User: The target is an RNA pyrophosphohydrolase from Bacillales, or possibly one domain of it: MTQNGIVLVVSVSIIHEDKLLMIKENKATVRNTWNFPSGRIEYHEDILEAARREAKEETGYDVKLTATTGIYNFMSSTNHQVILFHFIGEIIGGSLQLDKAEIIDSKWIAPADLLIPDLLELRDKEVIQRITQNLISQKKYSLSLFNSSLENMV

The starting design is an 87-residue minibinder: MDAADERELERELRRVLARHGLPDVSAADLRRLARSLARARHRHGRAAGPLSPREADYVVRLVRLFSEAGVPLTEEYLERAMDPLIQ

Folding the sequences together gives this model.
């Protein structure tokens, strides 16, 4: 569901041994592009729970979220305005199991390699590169910024 | 590899980078850029010559992204970075 063409998205940089997990998408577009594990926040879903769910669904990993690099507002390659909440996660369980309906490959990559132009075909590359710059420079913030869903309160 | 060609690439790289708002790239980094580009051209059978518009654009993007992230222009990274450009 969109809000007048605005889509709310979470993404997770899963970090292990100083590398980031990237996944290669095979979606309705014929372009096979690399992205962080990501997806839409579902109706009634807490933002942090959405991030954990998308990481699990797309990679098979259970993650502990440790920080956010912030919020990114951009026009996607699919002509939607995206408000993206990006998180950093550590693996705490599970094993790599790609959602084969939409994910055809994965790769652990050093963050600086994401900045090499045209090394990988990136989905919405400027956003991924900005997130990567923030990861490298340690521009990150506490998750206490996010309050739990408030709909359970009268 | 021709040292004169590398020095000319270094001069061209300095001019292009300065023109795009990156005048403070060190002489050492410029030499590494020029050397890595020349090595990549050689590995792929390309002739020596002036910096092409495609090469200039690529190097500007690379240097800007690394500079903004605080990532050094090491020989290791540049050797990996130049092959996609020349192929």
């Amino acid at each position: 569901m969109t809000q007048n063409g605005i889509v709310l998205v979470v993404s997770v940089s899963i970090i292990h041994e100083d590398k980031l997990l990237m996944i290669k998408e095979n979606k309705a577009t014929v372009r096979n592009t690399w992205n962080f594990p990501s997806g839409r926040i579902e109706y009634h879903e807490d933002i942090l729970e959405a991030a954990r769910r998308e990481a699990k669904e797309e990679t098979g990993y259970d993650v502990k979220l440790t920080a956010t690099t912030g919020i990114y507002n951009f026009m996607s390659s699919t002509n939607h305005q995206v408000i993206l909440f990006h998180f950093i996660g550590e693996i705490i369980g599970g094993s790599l199991q790609l959602d084969k309906a939409e994910i055809i490959d994965s790769k652990w990559i050093a963050p600086a390699d994401l900045l090499i132009p045209d090394l990988l075909e990136l989905r919405d590359k400027e956003v991924i590169q900005r997130i990567t710059q923030n990861l490298i420079s340690q521009k990150k913030y506490s998750l206490s910024l996010f309050n739990s869903s408030l709909e359970n309160m009268v | 590899m021709d040292a004169a060609d590398e020095r000319e690439l270094e001069r061209e790289l300095r001019r292009v980078l300065a023109r795009h708002g990156l005048p403070d790239v060190s002489a050492a980094d410029l030499r590494r850029l020029a050397r890595s580009l020349a090595r990549a051209r050689h590995r792929h059978g390309r002739a020596a010559g002036p910096l092409s518009p495609r090469e200039a654009d690529y190097v500007v993007r690379l240097v800007r992204l690394f500079s903004e992230a605080g990532v050094p222009l090491t020989e290791e990274y540049l050797e990996r970075a130049m092959d996609p450009l020349i192929q």

How does it sit on the target?

Advisor: Its third and fourth helices cover the target from Ala112 to Ile136. On helix 3, Tyr58, Arg61 and Leu62 gather around the target's loop residue Pro117, while Leu65 and Phe66 meet Leu115. The binder's Ala69 and Val71 lie against Ile136, and on helix 4, Arg80 forms a salt bridge with the target's Asp113. All structures here are computed, and each mutation's effect is inferred from those predictions, not measured.

User: What happens with phenylalanine 66 to tyrosine?

Advisor: This candidate is a better predicted binder and becomes the reference, the design to beat. Phe66 lies against the target's Leu115 and Ile116. Tyrosine trades Ile116 for Ala112 and hydrogen bonds to that residue's backbone, which may account for the gain.

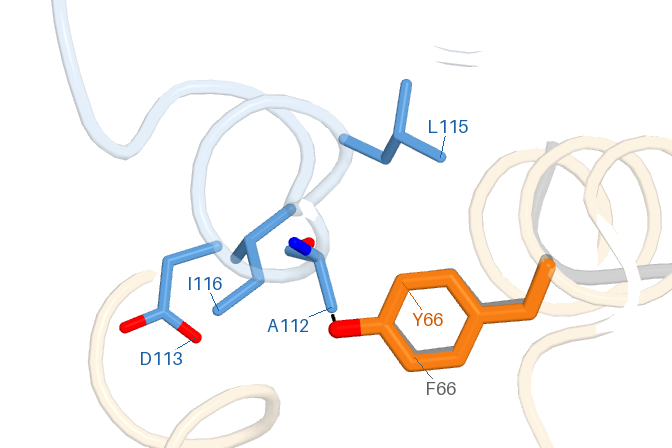
Phenylalanine 66 to tyrosine near the target's Ala112, Leu115 and Ile116, with the old side chain gray, the new one orange and the target's residues blue. Throughout, dashed lines are the polar contacts of just the one model drawn; the text goes by what most predictions agree on, which may be fewer bonds.

User: And leucine 62 to glutamate with proline 84 to glutamate?

Advisor: That makes a far poorer predicted binder, so the reference stays. In the reference, Leu62 touches the target's Pro117, and Pro84, on helix 4, touches Ile116 and Leu119. The candidate cannot be placed reliably. Charges probably suit these nonpolar surfaces badly, though either mutation could be responsible.

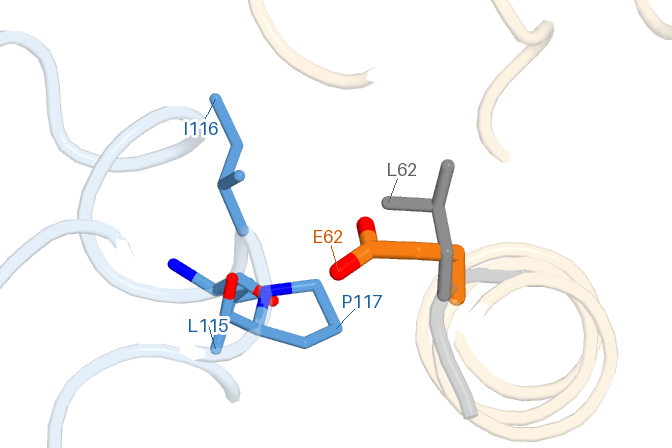
Leucine 62 to glutamate, laid onto the earlier pose, beside the target's Leu115, Ile116 and Pro117.

User: What about aspartate 24 to glycine, leucine 65 to asparagine and tyrosine 66 back to phenylalanine?

Advisor: Together they give a better predicted binder, and all three carry forward. Where Leu65 rests against the target's Leu115 and Gln129, Asn65 hydrogen bonds to the Leu115 backbone. Phe66 gives up the Ala112 bond and regains Ile116, while loop position 24 makes no consistent contact either way. The asparagine's bond is a plausible contributor, but its effect is not isolated.

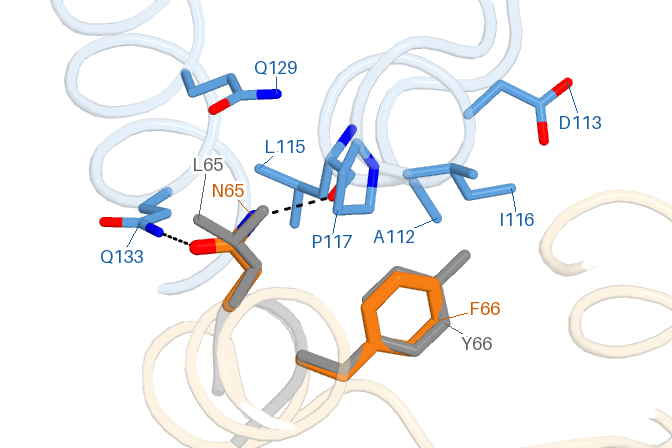
Tyrosine 66 to phenylalanine and leucine 65 to asparagine near the target's Ala112, Leu115, Ile116 and Gln129.

User: How does phenylalanine 66 to methionine do?

Advisor: It is a comparable predicted binder, and Phe66 stays. Methionine keeps the target's Leu115 but lets go of Ile116, which the binder's Tyr77 and Pro84 pick up. Tyr77 also bonds to the Ala112 backbone. With neighbors compensating, a ring seems optional here.

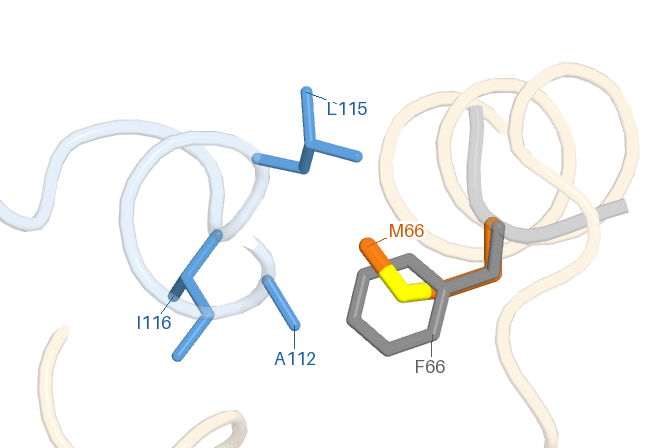
Phenylalanine 66 to methionine beside the target's Ala112, Leu115 and Ile116.

User: Take tyrosine 58 to glutamate, alanine 81 to serine and proline 84 to alanine.

Advisor: The result is a poorer predicted binder and is set aside. Tyr58 leans on the target's Pro117 and hydrogen bonds to its backbone, whereas Glu58 does neither and brings negative charge near Asp118. Ser81 only grazes Ile116, and Ala84 only grazes the target's loop. New salt bridges from the binder's Arg54 and Arg61 evidently do not make up the difference.

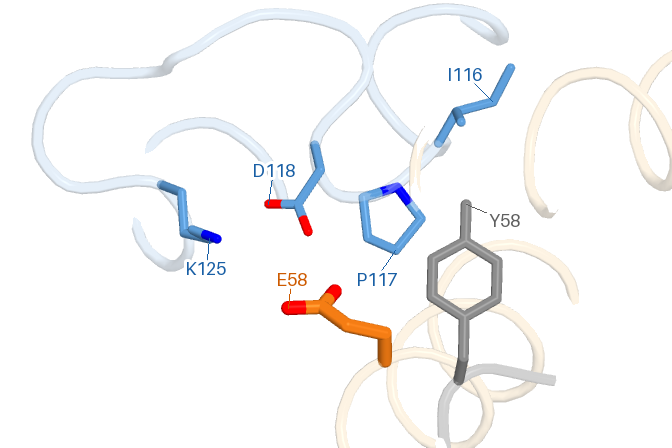
Tyrosine 58 to glutamate near the target's Pro117, Asp118 and Lys125.

User: And proline 84 to alanine alone?

Advisor: Alone, it yields a better predicted binder and the new reference. Alanine keeps the target's Leu119 but loses Asp118, and the binder's Ala81 loses Ile116, so contacts do not explain the gain. Alanine may simply suit helix 4 better. The previous loss therefore probably comes from position 58, position 81 or both.

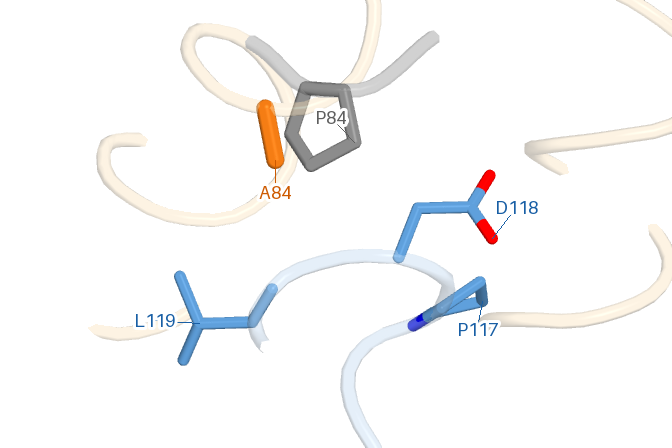
Proline 84 to alanine beside the target's Pro117, Asp118 and Leu119.

User: What of arginine 61 to glutamate, asparagine 65 to serine and phenylalanine 66 to tyrosine?

Advisor: This is a far poorer predicted binder, and none of it is kept. Glu61 replaces arginine's salt bridge to the target's Asp118 with one to Lys125, and Tyr66 bonds to the Ala112 backbone again. Ser65, however, loses asparagine's bond to Leu115. That is a likely cost, though the three effects cannot be separated here.

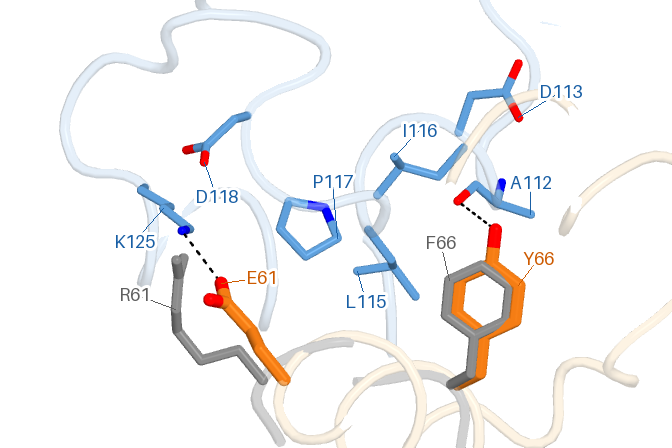
Arginine 61 to glutamate and phenylalanine 66 to tyrosine near the target's Ala112, Leu115, Asp118 and Lys125.

User: How about asparagine 65 to histidine?

Advisor: Histidine makes a poorer predicted binder, so Asn65 remains. It still hydrogen bonds to the backbone of the target's Leu115, but no longer nestles against that residue as asparagine does in the reference. Fit seems to matter along with the bond.

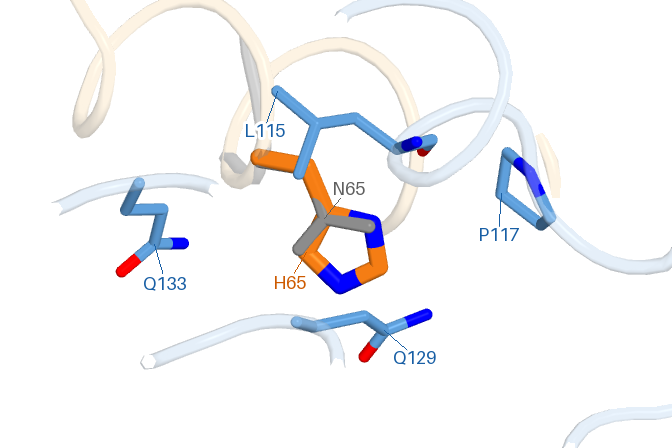
Asparagine 65 to histidine among the target's Leu115, Gln129 and Gln133.

User: And arginine 61 to glutamate with valine 71 to leucine?

Advisor: The pair produces a better predicted binder, which takes over as the reference. Glu61 keeps the target's Pro117 and pairs with Lys125, whose charge would repel arginine. The longer Leu71 reaches from its loop to Ala112 as well as Ile136. The binder's Glu68 also shifts from Gln133 to a salt bridge with Arg130, while the Asn65 backbone bonds to Gln133. Either mutation, or both, may supply the gain.

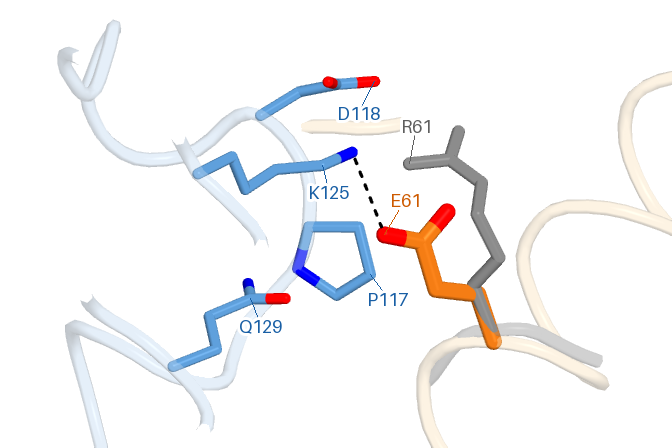
Arginine 61 to glutamate near the target's Pro117, Asp118 and Lys125.

User: What comes of leucine 62 to lysine, tyrosine 77 to phenylalanine and alanine 84 to proline?

Advisor: A far poorer predicted binder comes of it, and the reference holds. Leu62 normally covers the target's Ile116 and Pro117, Tyr77 meets Ala112, and Ala84 skims the loop, but this candidate has no dependable placement. Both candidates with a charge at 62 share that fate, suggesting a need for a nonpolar residue, although both also change position 84.

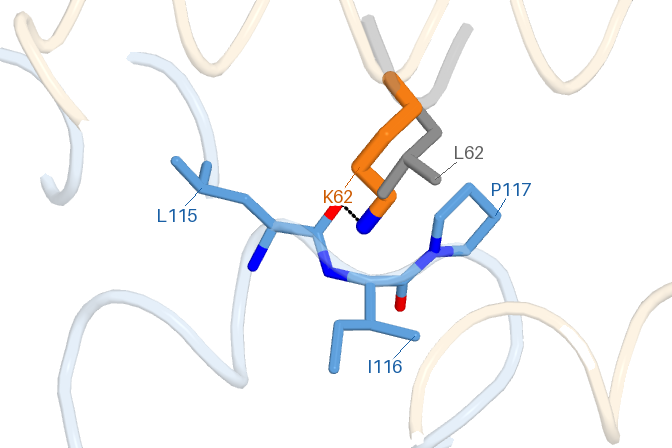
Leucine 62 to lysine beside the target's Leu115, Ile116 and Pro117.

User: Consider tyrosine 58 to tryptophan with alanine 69 to valine.

Advisor: It is a far poorer predicted binder and is dropped. Trp58 keeps the bond and contact with the target's Pro117, losing only Asp118, and Val69 meets Gln133 and Ile136 just as alanine does. The contacts explain little. Extra bulk at either position, or valine's weaker helix preference, may be the cause.

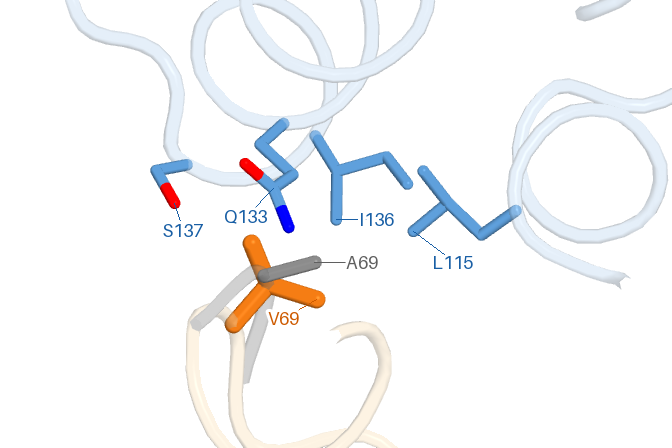
Alanine 69 to valine near the target's Gln133, Ile136 and Ser137.

User: What does glutamate 68 to proline do?

Advisor: It gives a far poorer predicted binder, so Glu68 stays. The salt bridge to the target's Arg130 disappears, the binder's Ala69 loses Gln133 and Ile136, and Phe66 slides from Ile116 to Ala112. Proline lacks the backbone hydrogen a helix relies on, so it probably distorts helix 3.

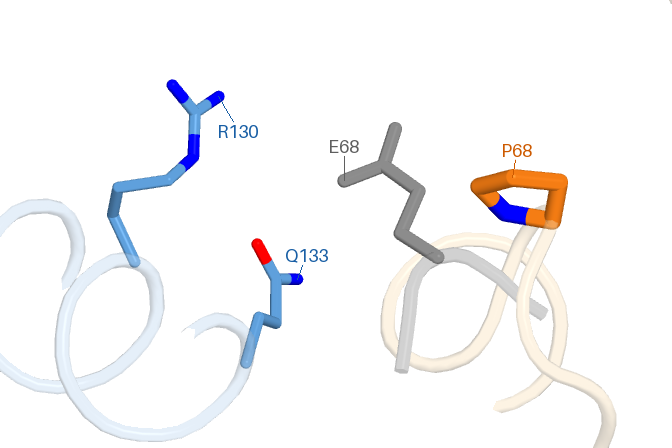
Glutamate 68 to proline beside the target's Arg130 and Gln133.

User: And glutamate 68 to arginine?

Advisor: As a predicted binder it is about level with the reference, which is unchanged. Arg68 puts positive charge near the target's Arg130 but rests against Gln133, while the Asn65 backbone loses its bond there. The salt bridge thus looks dispensable, pointing to helix shape as proline's problem.

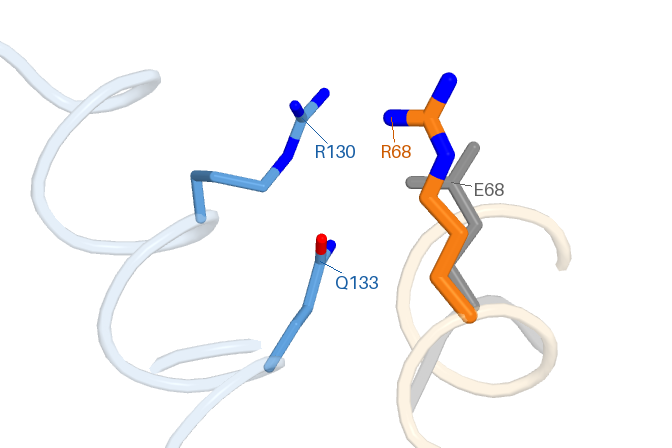
Glutamate 68 to arginine beside the target's Arg130 and Gln133.

User: How does asparagine 65 to serine fare on its own?

Advisor: Serine leaves a poorer predicted binder and is not adopted. It only brushes the target's Leu115 and Gln133, losing the hydrogen bonds to both, and the binder's Glu68 swings from Arg130 back to Gln133. Serine is probably too short to reach the Leu115 backbone.

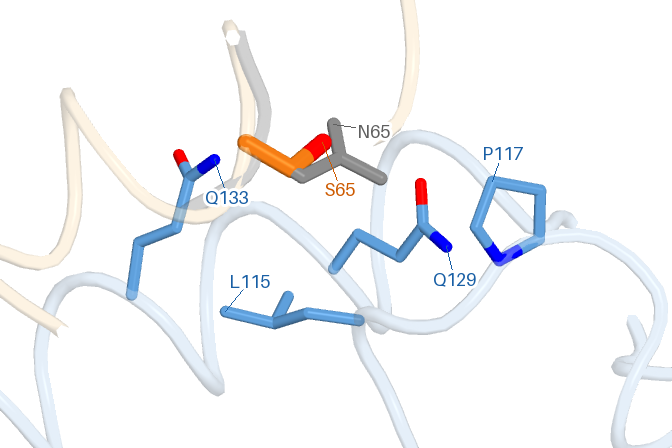
Asparagine 65 to serine among the target's Leu115, Gln129 and Gln133.

User: What about glutamate 61 to phenylalanine?

Advisor: That candidate is a far poorer predicted binder, and Glu61 is retained. The ring loses the salt bridge to the target's Lys125 and hardly meets Pro117. Both glutamate and arginine lie against Pro117 and find a charged partner, so a flexible, charged side chain seems to suit this spot.

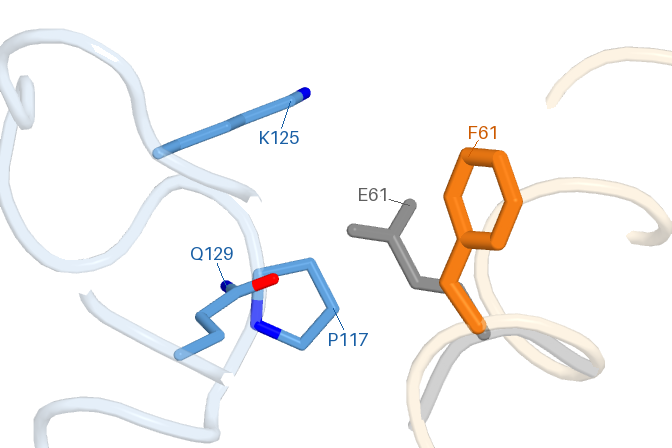
Glutamate 61 to phenylalanine near the target's Pro117, Lys125 and Gln129.

User: And tyrosine 58 to lysine?

Advisor: Lysine makes for a poorer predicted binder, so Tyr58 stays. It forms a salt bridge with the target's Asp118, as does the binder's Arg54, but sits near the positive Lys125 and gives up the bond and contact with Pro117. Charge pairing apparently cannot replace tyrosine's fit.

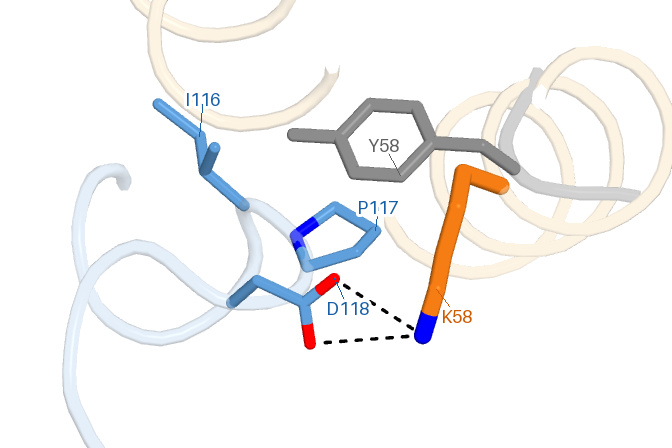
Tyrosine 58 to lysine beside the target's Ile116, Pro117 and Asp118.

User: What happens with asparagine 65 to histidine and glutamate 68 to tyrosine?

Advisor: The combination is a poorer predicted binder, leaving the reference in place. His65 abandons the target's Leu115 to hydrogen bond with Gln129 and Gln133, and Tyr68 lies against Arg130 and Gln133 without a salt bridge. Histidine alone also loses ground, so it may be the cause, but tyrosine's share is unknown.

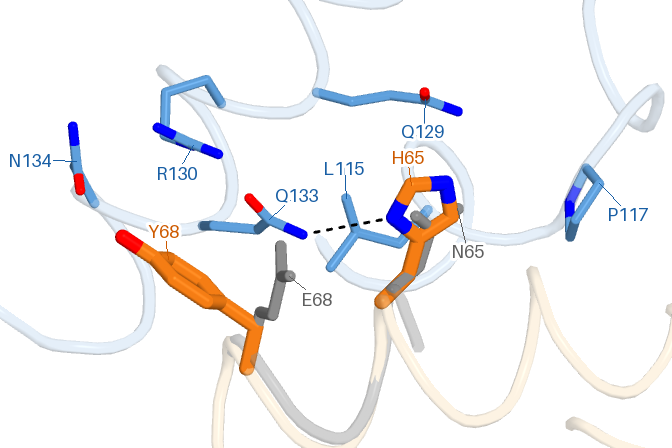
Asparagine 65 to histidine and glutamate 68 to tyrosine near the target's Leu115, Gln129, Arg130 and Gln133.

User: Which design is best overall?

Advisor: It is the current reference, a far better predicted binder than the start, with a confidently modelled interface: MDAADERELERELRRVLARHGLPGVSAADLRRLARSLARARHRHGRAAGPLSPREADYVVELVRNFSEAGLPLTEEYLERAMDALIQ

It carries aspartate 24 to glycine, arginine 61 to glutamate, leucine 65 to asparagine, valine 71 to leucine and proline 84 to alanine.

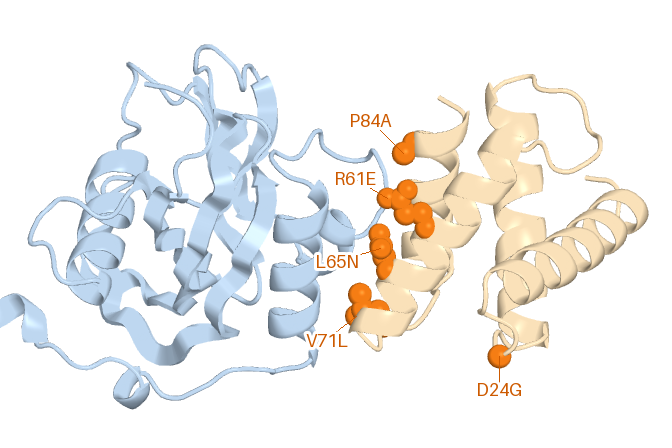
The final complex, with the target pale blue, the binder pale orange and side chains that differ from the start as orange spheres.

User: So what does this target want from a binder?

Advisor: The predictions favor a helix fitted closely to the target's Leu115, Ile116 and Pro117, combining nonpolar contact with hydrogen bonds to their backbone. On the binder, that means tyrosine at 58, asparagine at 65, a large hydrophobic residue at 66 and probably leucine at 62. Alanine is preferred to proline at 84. Glu61 facing the target's Lys125 and Leu71 spanning Ala112 and Ile136 are favored as a pair. Tyr77 and Arg80 complete the interface at the target's Ala112 and Asp113, though neither is varied alone, and position 68 accepts either charge.

The predictions disfavor proline at 68, phenylalanine at 61, serine or histidine at 65 and lysine at 58. With less certainty, because those mutations come in groups, they also argue against charge at 62, glutamate at 58 and enlarging 58 and 69 together.